Side-chain changes in a minibinder against phosphoserine phosphatase

A tryptophan on a strand was the most distinctive residue of this site on phosphoserine phosphatase from core chlorophytes. The site also included aliphatic strand residues, a helical arginine, and a helix that ran into a proline-rich tail. All structures and binding effects described here were computed, and none was measured.

The target sequence, possibly one domain of the enzyme: MGGTVEFKEALRTRLGVMHPSRQAVDKFLADHPHRVTKGIPELVALLKARGQEVFLVSGGFRQIIHPLAESLGIPLSHVFANSILFDHDGRYAGFDESEFTCRSGGKPAAIRHIKEKYGYEEVVMVGDGATDAEARTEGAASLFIGYGGVVVRPGVAAKADWYIMDIQQMIDVLKAAPPANAQ

The starting binder, 64 residues long: SLEENRAELKKLLAKYSPKGKKNILKALKILGYPFDEEFVKSVFESEEEIKKVYEEDPELFKNN

The two are predicted to dock like this:
């Protein structure tokens, strides 16, 4: 009962009721500039300086996620998120059903794709939600770091290999680890 | 210095259970931070803890 069809149908229903025009989406984004969780820019910069690649895998929309990725220096090829489609008049024309993240099991599938495409053997997932915890599964994320700084979800905390309340906790640990660089 | 970094890391990890310490060290190894066996052992409070962690994840104690 449930699965990929149920998630797609729920997404289709919500967007079909809203019928968001391109103009309405653009106005919403202009009125609500993206907010980055405290510590994320430093964390991303630290990871990149140490040779790690960062990917964004989100059930949110690329219209919201792409400005965030750009502000963090993450190439858009490393973003996996949903897409709202518009016709030539800017009217809502559906969503891109080919994206991993519009399906049940989408985050594990996206991670498996990333591992195969770029040759990674181990991936760490960081997130605050049940679908982020779900990404810790065979062939996908090897480890899940749960973030509870906005809201603590006991079911997510119970599944986390490491549960943090503040991104600074992760930053402090990474900074204390011996740097691999030769500088 | 390496010694100062290792001391600070042990201090940050001291509040965690042995399982917590194991998982954090594993995250760091996945993220490419090298540890040797001697350092990994020094993070835990007893040889009993080390033995239990080793049985669960012997790869944690190998150099990356």
């Amino acid at each position: 009962m449930g699965g990929t069809v149920e998630f797609k149908e729920a997404l289709r229903t919500r967007l079909g009721v809203m019928h968001p025009s391109r103009q309405a989406v653009d106005k919403f984004l202009a009125d609500h500039p993206h907010r980055v969780t405290k510590g994320i820019p430093e964390l991303v910069a630290l990871l990149k300086a140490r040779g790690q690649e960062v990917f964004l895998v989100s059930g949110g929309f690329r219209q919201i996620i792409h400005p965030l990725a750009e502000s963090l220096g993450i190439p858009l090829s490393h973003v996996f998120a949903n897409s709202i489609l518009f016709d030539h008049d800017g009217r809502y024309a559906g969503f891109d059903e080919s994206e991993f993240t519009c399906r049940s099991g989408g985050k594990p599938a996206a991670i498996r794709h990333i591992k195969e495409k770029y040759g990674y053997e181990e991936v760490v997932m960081v997130g605050d939600g049940a679908t982020d915890a779900e990404a810790r599964t065979e062939g996908a994320a090897s480890l899940f770091i749960g973030y509870g700084g906005v809201v603590v979800r006991p079911g997510v905390a119970a599944k986390a290999d490491w549960y943090i309340m503040d991104i600074q906790q992760m930053i402090d640990v990474l900074k204390a680890a011996p740097p691999a660089n030769a500088q | 210095s390496l010694e100062e970094n290792r001391a600070e890391l042990k201090k940050l990890l001291a509040k965690y259970s042995p399982k917590g310490k194991k998982n954090i060290l594993k995250a760091l190894k996945i993220l490419g931070y090298p540890f040797d066996e001697e350092f990994v052992k020094s993070v835990f409070e007893s040889e009993e803890e080390i033995k239990k962690v080793y049985e669960e994840d012997p790869e944690l104690f190998k150099n990356n």

The binder's first helix lay against target D172, V173 and A176, and its second reached target L143, W162 and their neighbours. Each trial altered the parent sequence, meaning the best design up to that point.

Trial 1 made P34→S in the loop after the binder's second helix, where proline had grazed target P178. The mutation was predicted to favor binding and was kept. Serine still brushed target P178 and also reached A180. Such light contacts explained little, though a more flexible loop may have settled better against the tail.

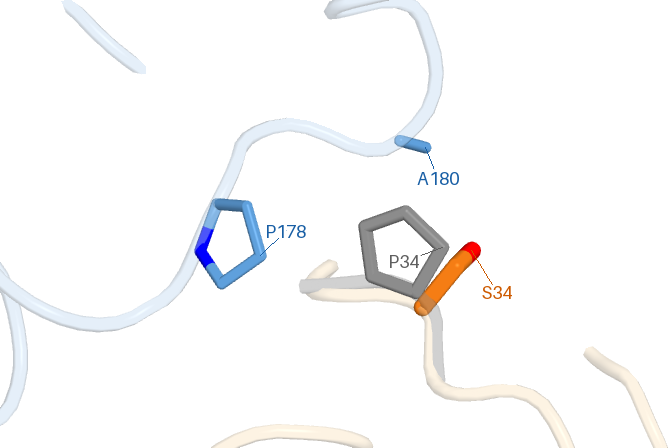
P34→S beside target P178 and A180, with the old side chain gray, the new one orange and target residues blue. Here and below, any dashes link polar atoms that lie close in one sampled model; the description keeps to bonds found in a majority of the models.

Trial 2 combined N5→L + Y16→A + Y33→F. Binder N5 had skimmed target K175 and A176, and binder Y16 had packed against and hydrogen-bonded to target W162. Binder Y33 had hydrogen-bonded to target R50 and the L174 backbone. This binder was a much weaker predicted hit than the parent sequence. Leucine rested on target A176, alanine lost hold of W162, and phenylalanine kept the ring's packing without either hydrogen bond. The losses in the two loops probably mattered, but their shares could not be separated.

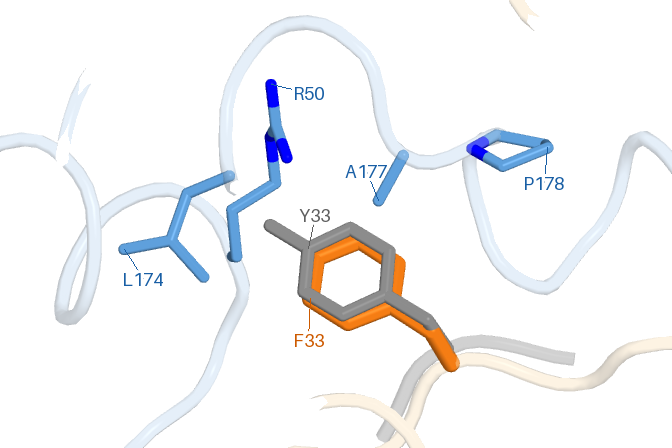
Y33→F with target R50, L174, A177 and P178.

Trial 3 made L2→E + R6→F + Y16→W. In the first helix, binder L2 had leaned on target P178 and binder R6 had brushed target A176 and P178, while binder Y16 had bonded to target W162. The variant was predicted to underperform the parent sequence badly. Phenylalanine took over packing against target P178, which glutamate only grazed, and tryptophan met W162 without a hydrogen bond. Binder L28 and L31 also lost target L174 and L47, respectively, so the bulkier rings may have disturbed the wider fit.

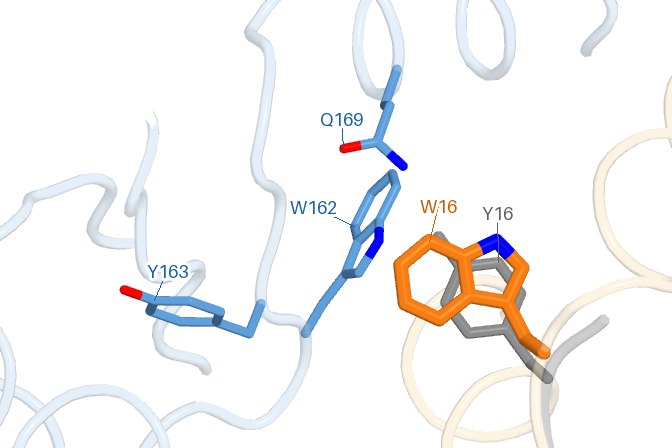
Y16→W with target W162, Y163 and Q169.

Trial 4 made L2→V alone, shortening the side chain that lay on target P178. The modelled interface was plausibly as stable as before, and the parent sequence stayed. Valine had no lasting contact with the target, which suggested that this peripheral packing was dispensable.

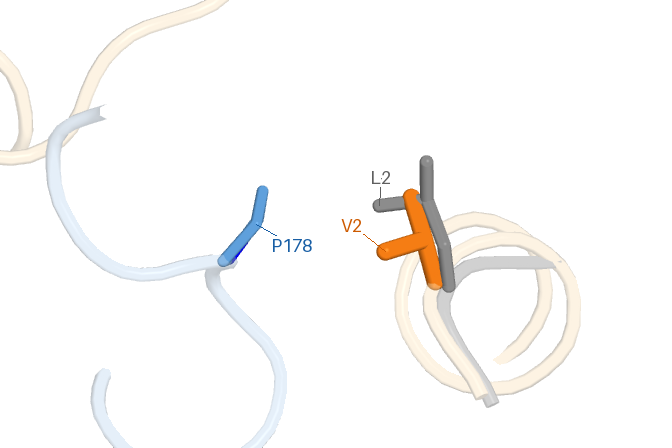
L2→V with target P178.

Trial 5 made N5→K + A27→I + N63→D. Binder N5 had lightly met target K175 and A176, binder A27 in the second helix had sat on target L143, and binder N63 had no regular partner on the target. Together the mutations favored predicted binding, and all were carried forward. Lysine hydrogen-bonded to the target K175 backbone and lay along A176 and P179, despite approaching the like charge of R50. Isoleucine reached target V124, L143, I145 and W162, while aspartate stayed out of contact. Binder L28 and L31 gave up some packing. Filling the hydrophobic strand surface and adding a backbone bond were both plausible causes, but neither was isolated.

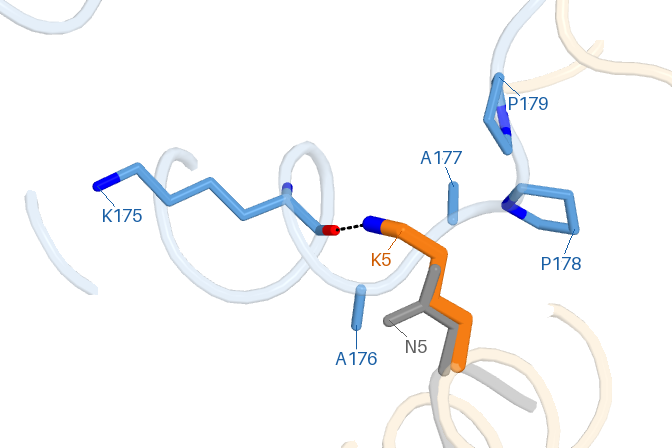
N5→K with target K175, A176, A177, P178 and P179.

Trial 6 made L2→F + K5→E + L28→F. Binder L2 had touched target P178, binder K5 had bonded to the target K175 backbone, and binder L28 in the second helix had rested on target V173 and A177. The result was a far weaker computed hit than the parent sequence. The binder could not be placed reliably on the target, so no contacts could explain this. In general terms, glutamate could not replace lysine as a hydrogen-bond donor, and phenylalanine may have been too large for position 28.

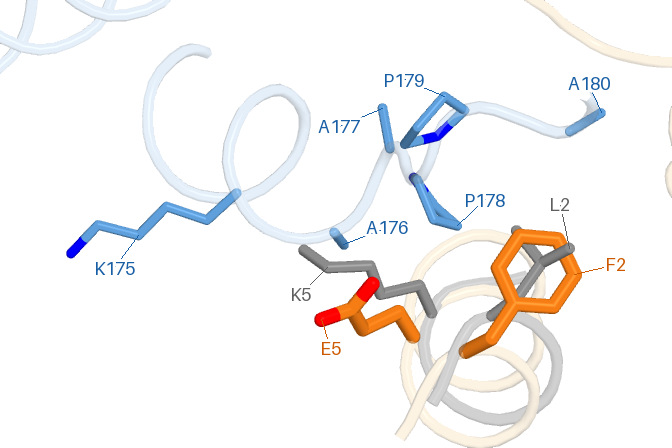
K5→E + L2→F with the target stretch from K175 to A180.

Trial 7 made only L28→I, reshaping the side chain against target V173 and A177. In the prediction, this binder fell far short of the parent sequence. Isoleucine kept only target V173. Binder L31 gained target L47 and L174, but binder K5 lost its backbone bond and its contact with target P179, and binder E8 left target A176. Branching nearer the backbone may have changed how both helices sat in this particular sequence.

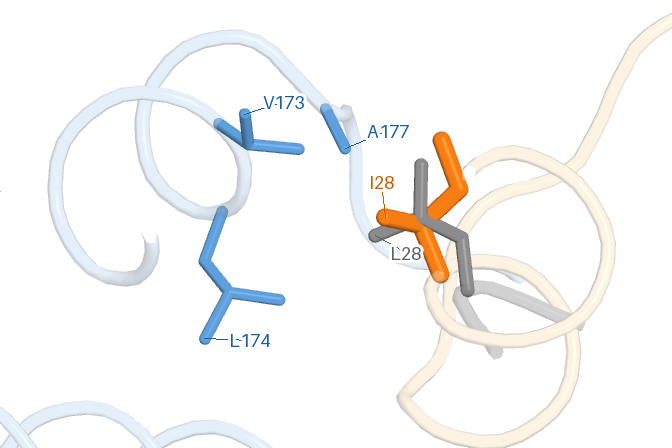
L28→I with target V173, L174 and A177.

Trial 8 made E8→S + I24→V + I30→S. These helical binder residues had touched target A176, target W162, and target E122, V124 and L143, respectively. The modelled interface was plausibly much less stable. Binder S8 only grazed its partner, valine still met the tryptophan, and binder S30 retained just target E122. Binder Y16 gained a hydrogen bond to target Q169, while binder K5 and L9 lost packing. Uncovering the hydrophobic strands at position 30 was a likely cost, although the other mutations could have contributed.

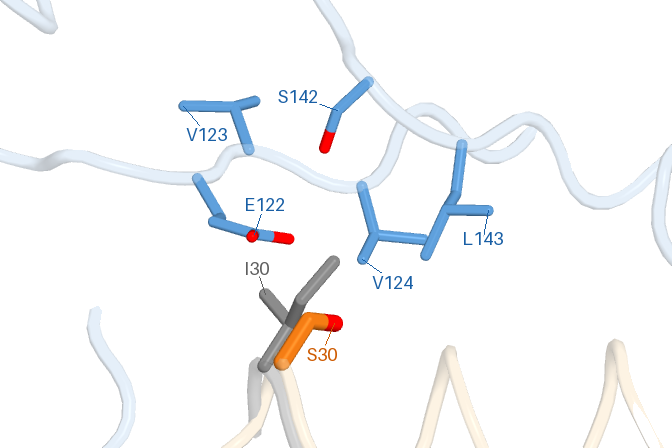
I30→S with target E122, V123, V124, S142 and L143.

Trial 9 made Y33→S. This loop tyrosine had packed against target R50, L174, A177 and P178, hydrogen-bonding to R50 and the L174 backbone. The mutation was computed to favor binding and joined the parent sequence. Serine still bonded to target R50 and now also to the A177 backbone. Binder K5, L28 and L31 gained target P178, L174 and L47, respectively, although the first helix shed other tail contacts. A compact hydroxyl apparently satisfied the polar partners while leaving room for the neighbouring leucines.

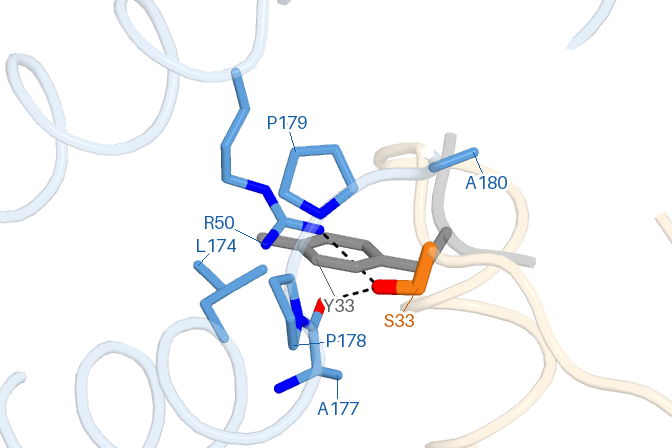
Y33→S with target R50, L174 and A177 through A180.

Trial 10 made I24→P in the second helix, where isoleucine had lain against target W162. This gave a much weaker predicted hit than the parent sequence. Proline still touched the tryptophan, but the binder shifted, and its Y16 left target W162 for Q169 and D172. Lacking the amide hydrogen needed for helical bonding, proline probably distorted this segment.

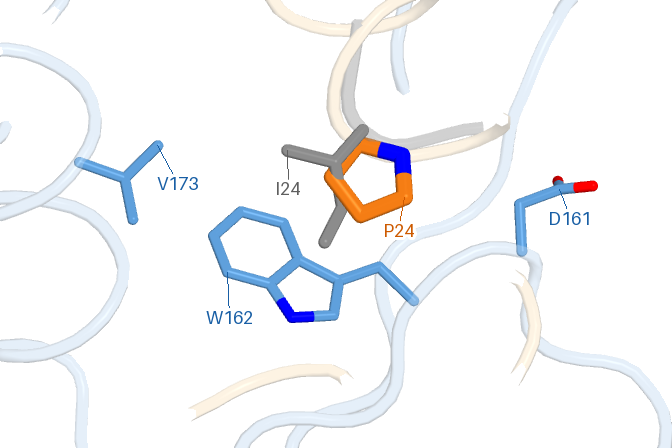
I24→P with target D161, W162 and V173.

Trial 11 made L9→V + K26→I + S33→I. Binder L9 had rested on target A176, binder K26 had skimmed target L143, and binder S33 had bonded to target R50 and the A177 backbone. The variant was expected to underperform the parent sequence by a wide margin. Valine kept its partner and binder I26 packed more fully, but binder I33 touched both partners without hydrogen bonds. Binder K5 also lost its backbone bond. Lost polar pairing may have outweighed gains elsewhere, including a bond from binder Y16 to target Q169, though no single mutation could be blamed.

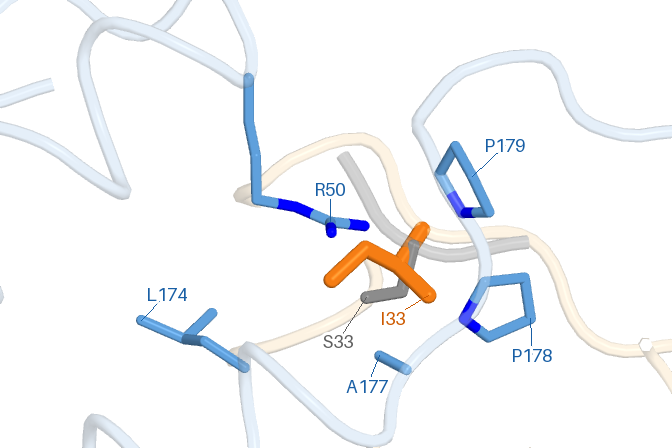
S33→I with target R50, L174, A177, P178 and P179.

Trial 12 made E8→M in the first helix, where glutamate had leaned on target A176. The computed interface was plausibly as stable as before, and glutamate was retained. Methionine made the same contact, suggesting that this alanine needed only a side chain's carbon atoms against it, with no requirement for charge.

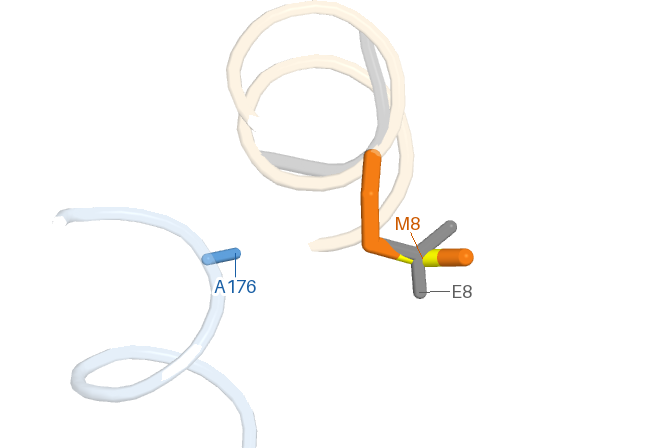
E8→M with target A176.

Trial 13 made Y16→H at the loop residue that had packed against and hydrogen-bonded to target W162. The predicted influence on binding was neutral, and tyrosine stayed. Histidine kept the packing without the bond, while binder L9 gained target V173 and binder I27 lost target V124. The bond therefore seemed dispensable, and its loss alone was unlikely to explain trial 3.

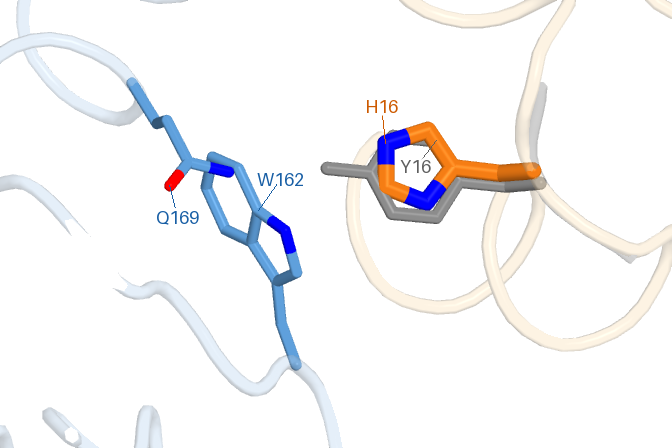
Y16→H with target W162 and Q169.

Trial 14 made N23→Y in the second helix, where asparagine had touched target D161 and bonded to its backbone. This binder was a comparable predicted hit to the parent sequence and was not adopted. Tyrosine lost the bond but lay against target L143 and D161. Binder I30 gained target L143, and binder I27 lost target V124. Added nonpolar contact may have balanced the losses.

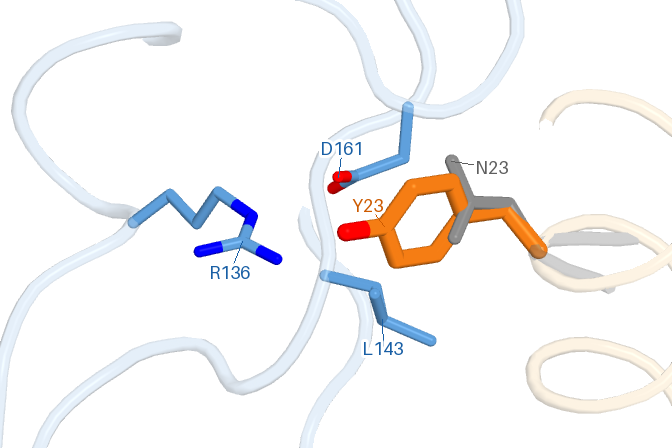
N23→Y with target R136, L143 and D161.

Trial 15 made L28→I again, now with the leucine touching target V173, L174 and A177. The binder was predicted to perform like the parent sequence, which stayed unchanged. Isoleucine held target V173 and L174 and lost A177. The parent sequence differed from that of trial 7 only by Y33→S, so the smaller residue there plausibly gave isoleucine room to fit. The cost of a mutation thus depended on its neighbours.

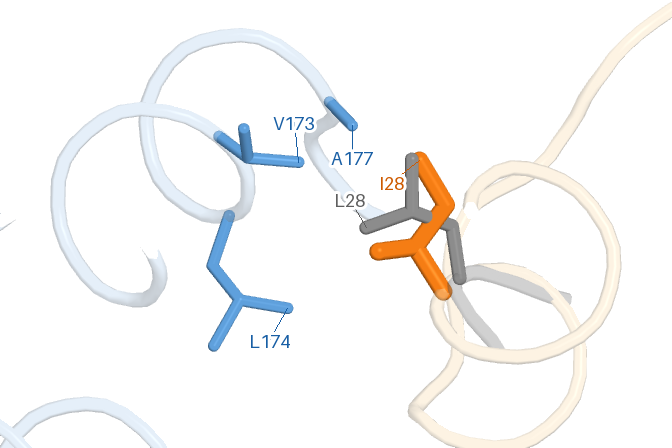
L28→I with target V173, L174 and A177.

The best design was the one from trial 9, carrying N5→K + A27→I + Y33→S + P34→S + N63→D. Its interface was modelled with confidence, and its predicted binding was far better than that of the starting binder.

Its sequence: SLEEKRAELKKLLAKYSPKGKKNILKILKILGSSFDEEFVKSVFESEEEIKKVYEEDPELFKDN

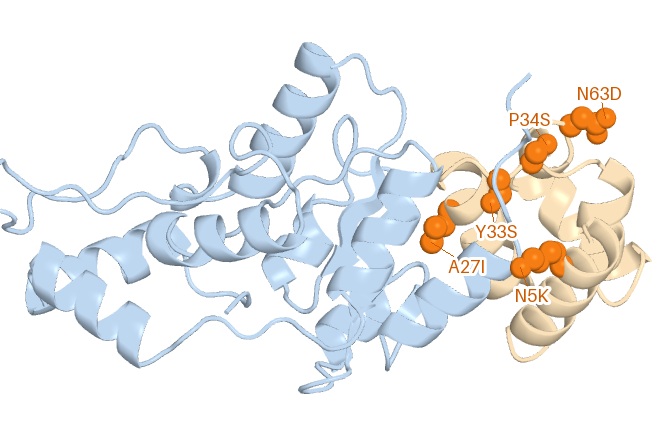
The whole final complex, with the target pale blue, the binder pale orange and side chains that differed from the start as orange spheres.

Overall, the predictions favored an aliphatic face on the binder's second helix. Binder I24, I27 and I30 covered the strand surface around target V124, L143, I145 and W162, while binder L28 and L31 met the helical patch of target L47, V173 and L174. At the edges, they favored a small hydroxyl at binder position 33 for target R50 and the A177 backbone, with serine beside it at 34. The best design also offered lysine at 5 to the target K175 backbone, although its benefit was never separated from that of binder I27. Either tyrosine or histidine at 16 served against target W162, and binder positions 2, 8 and 23 tolerated the single substitutions tried. The predictions disfavored proline at 24, and isoleucine at 28 while tyrosine occupied 33. They also disfavored combinations that removed the hydroxyl at 33, shrank 30 to serine, put alanine or tryptophan at 16, or paired an acid at 5 with aromatic rings at 2 and 28.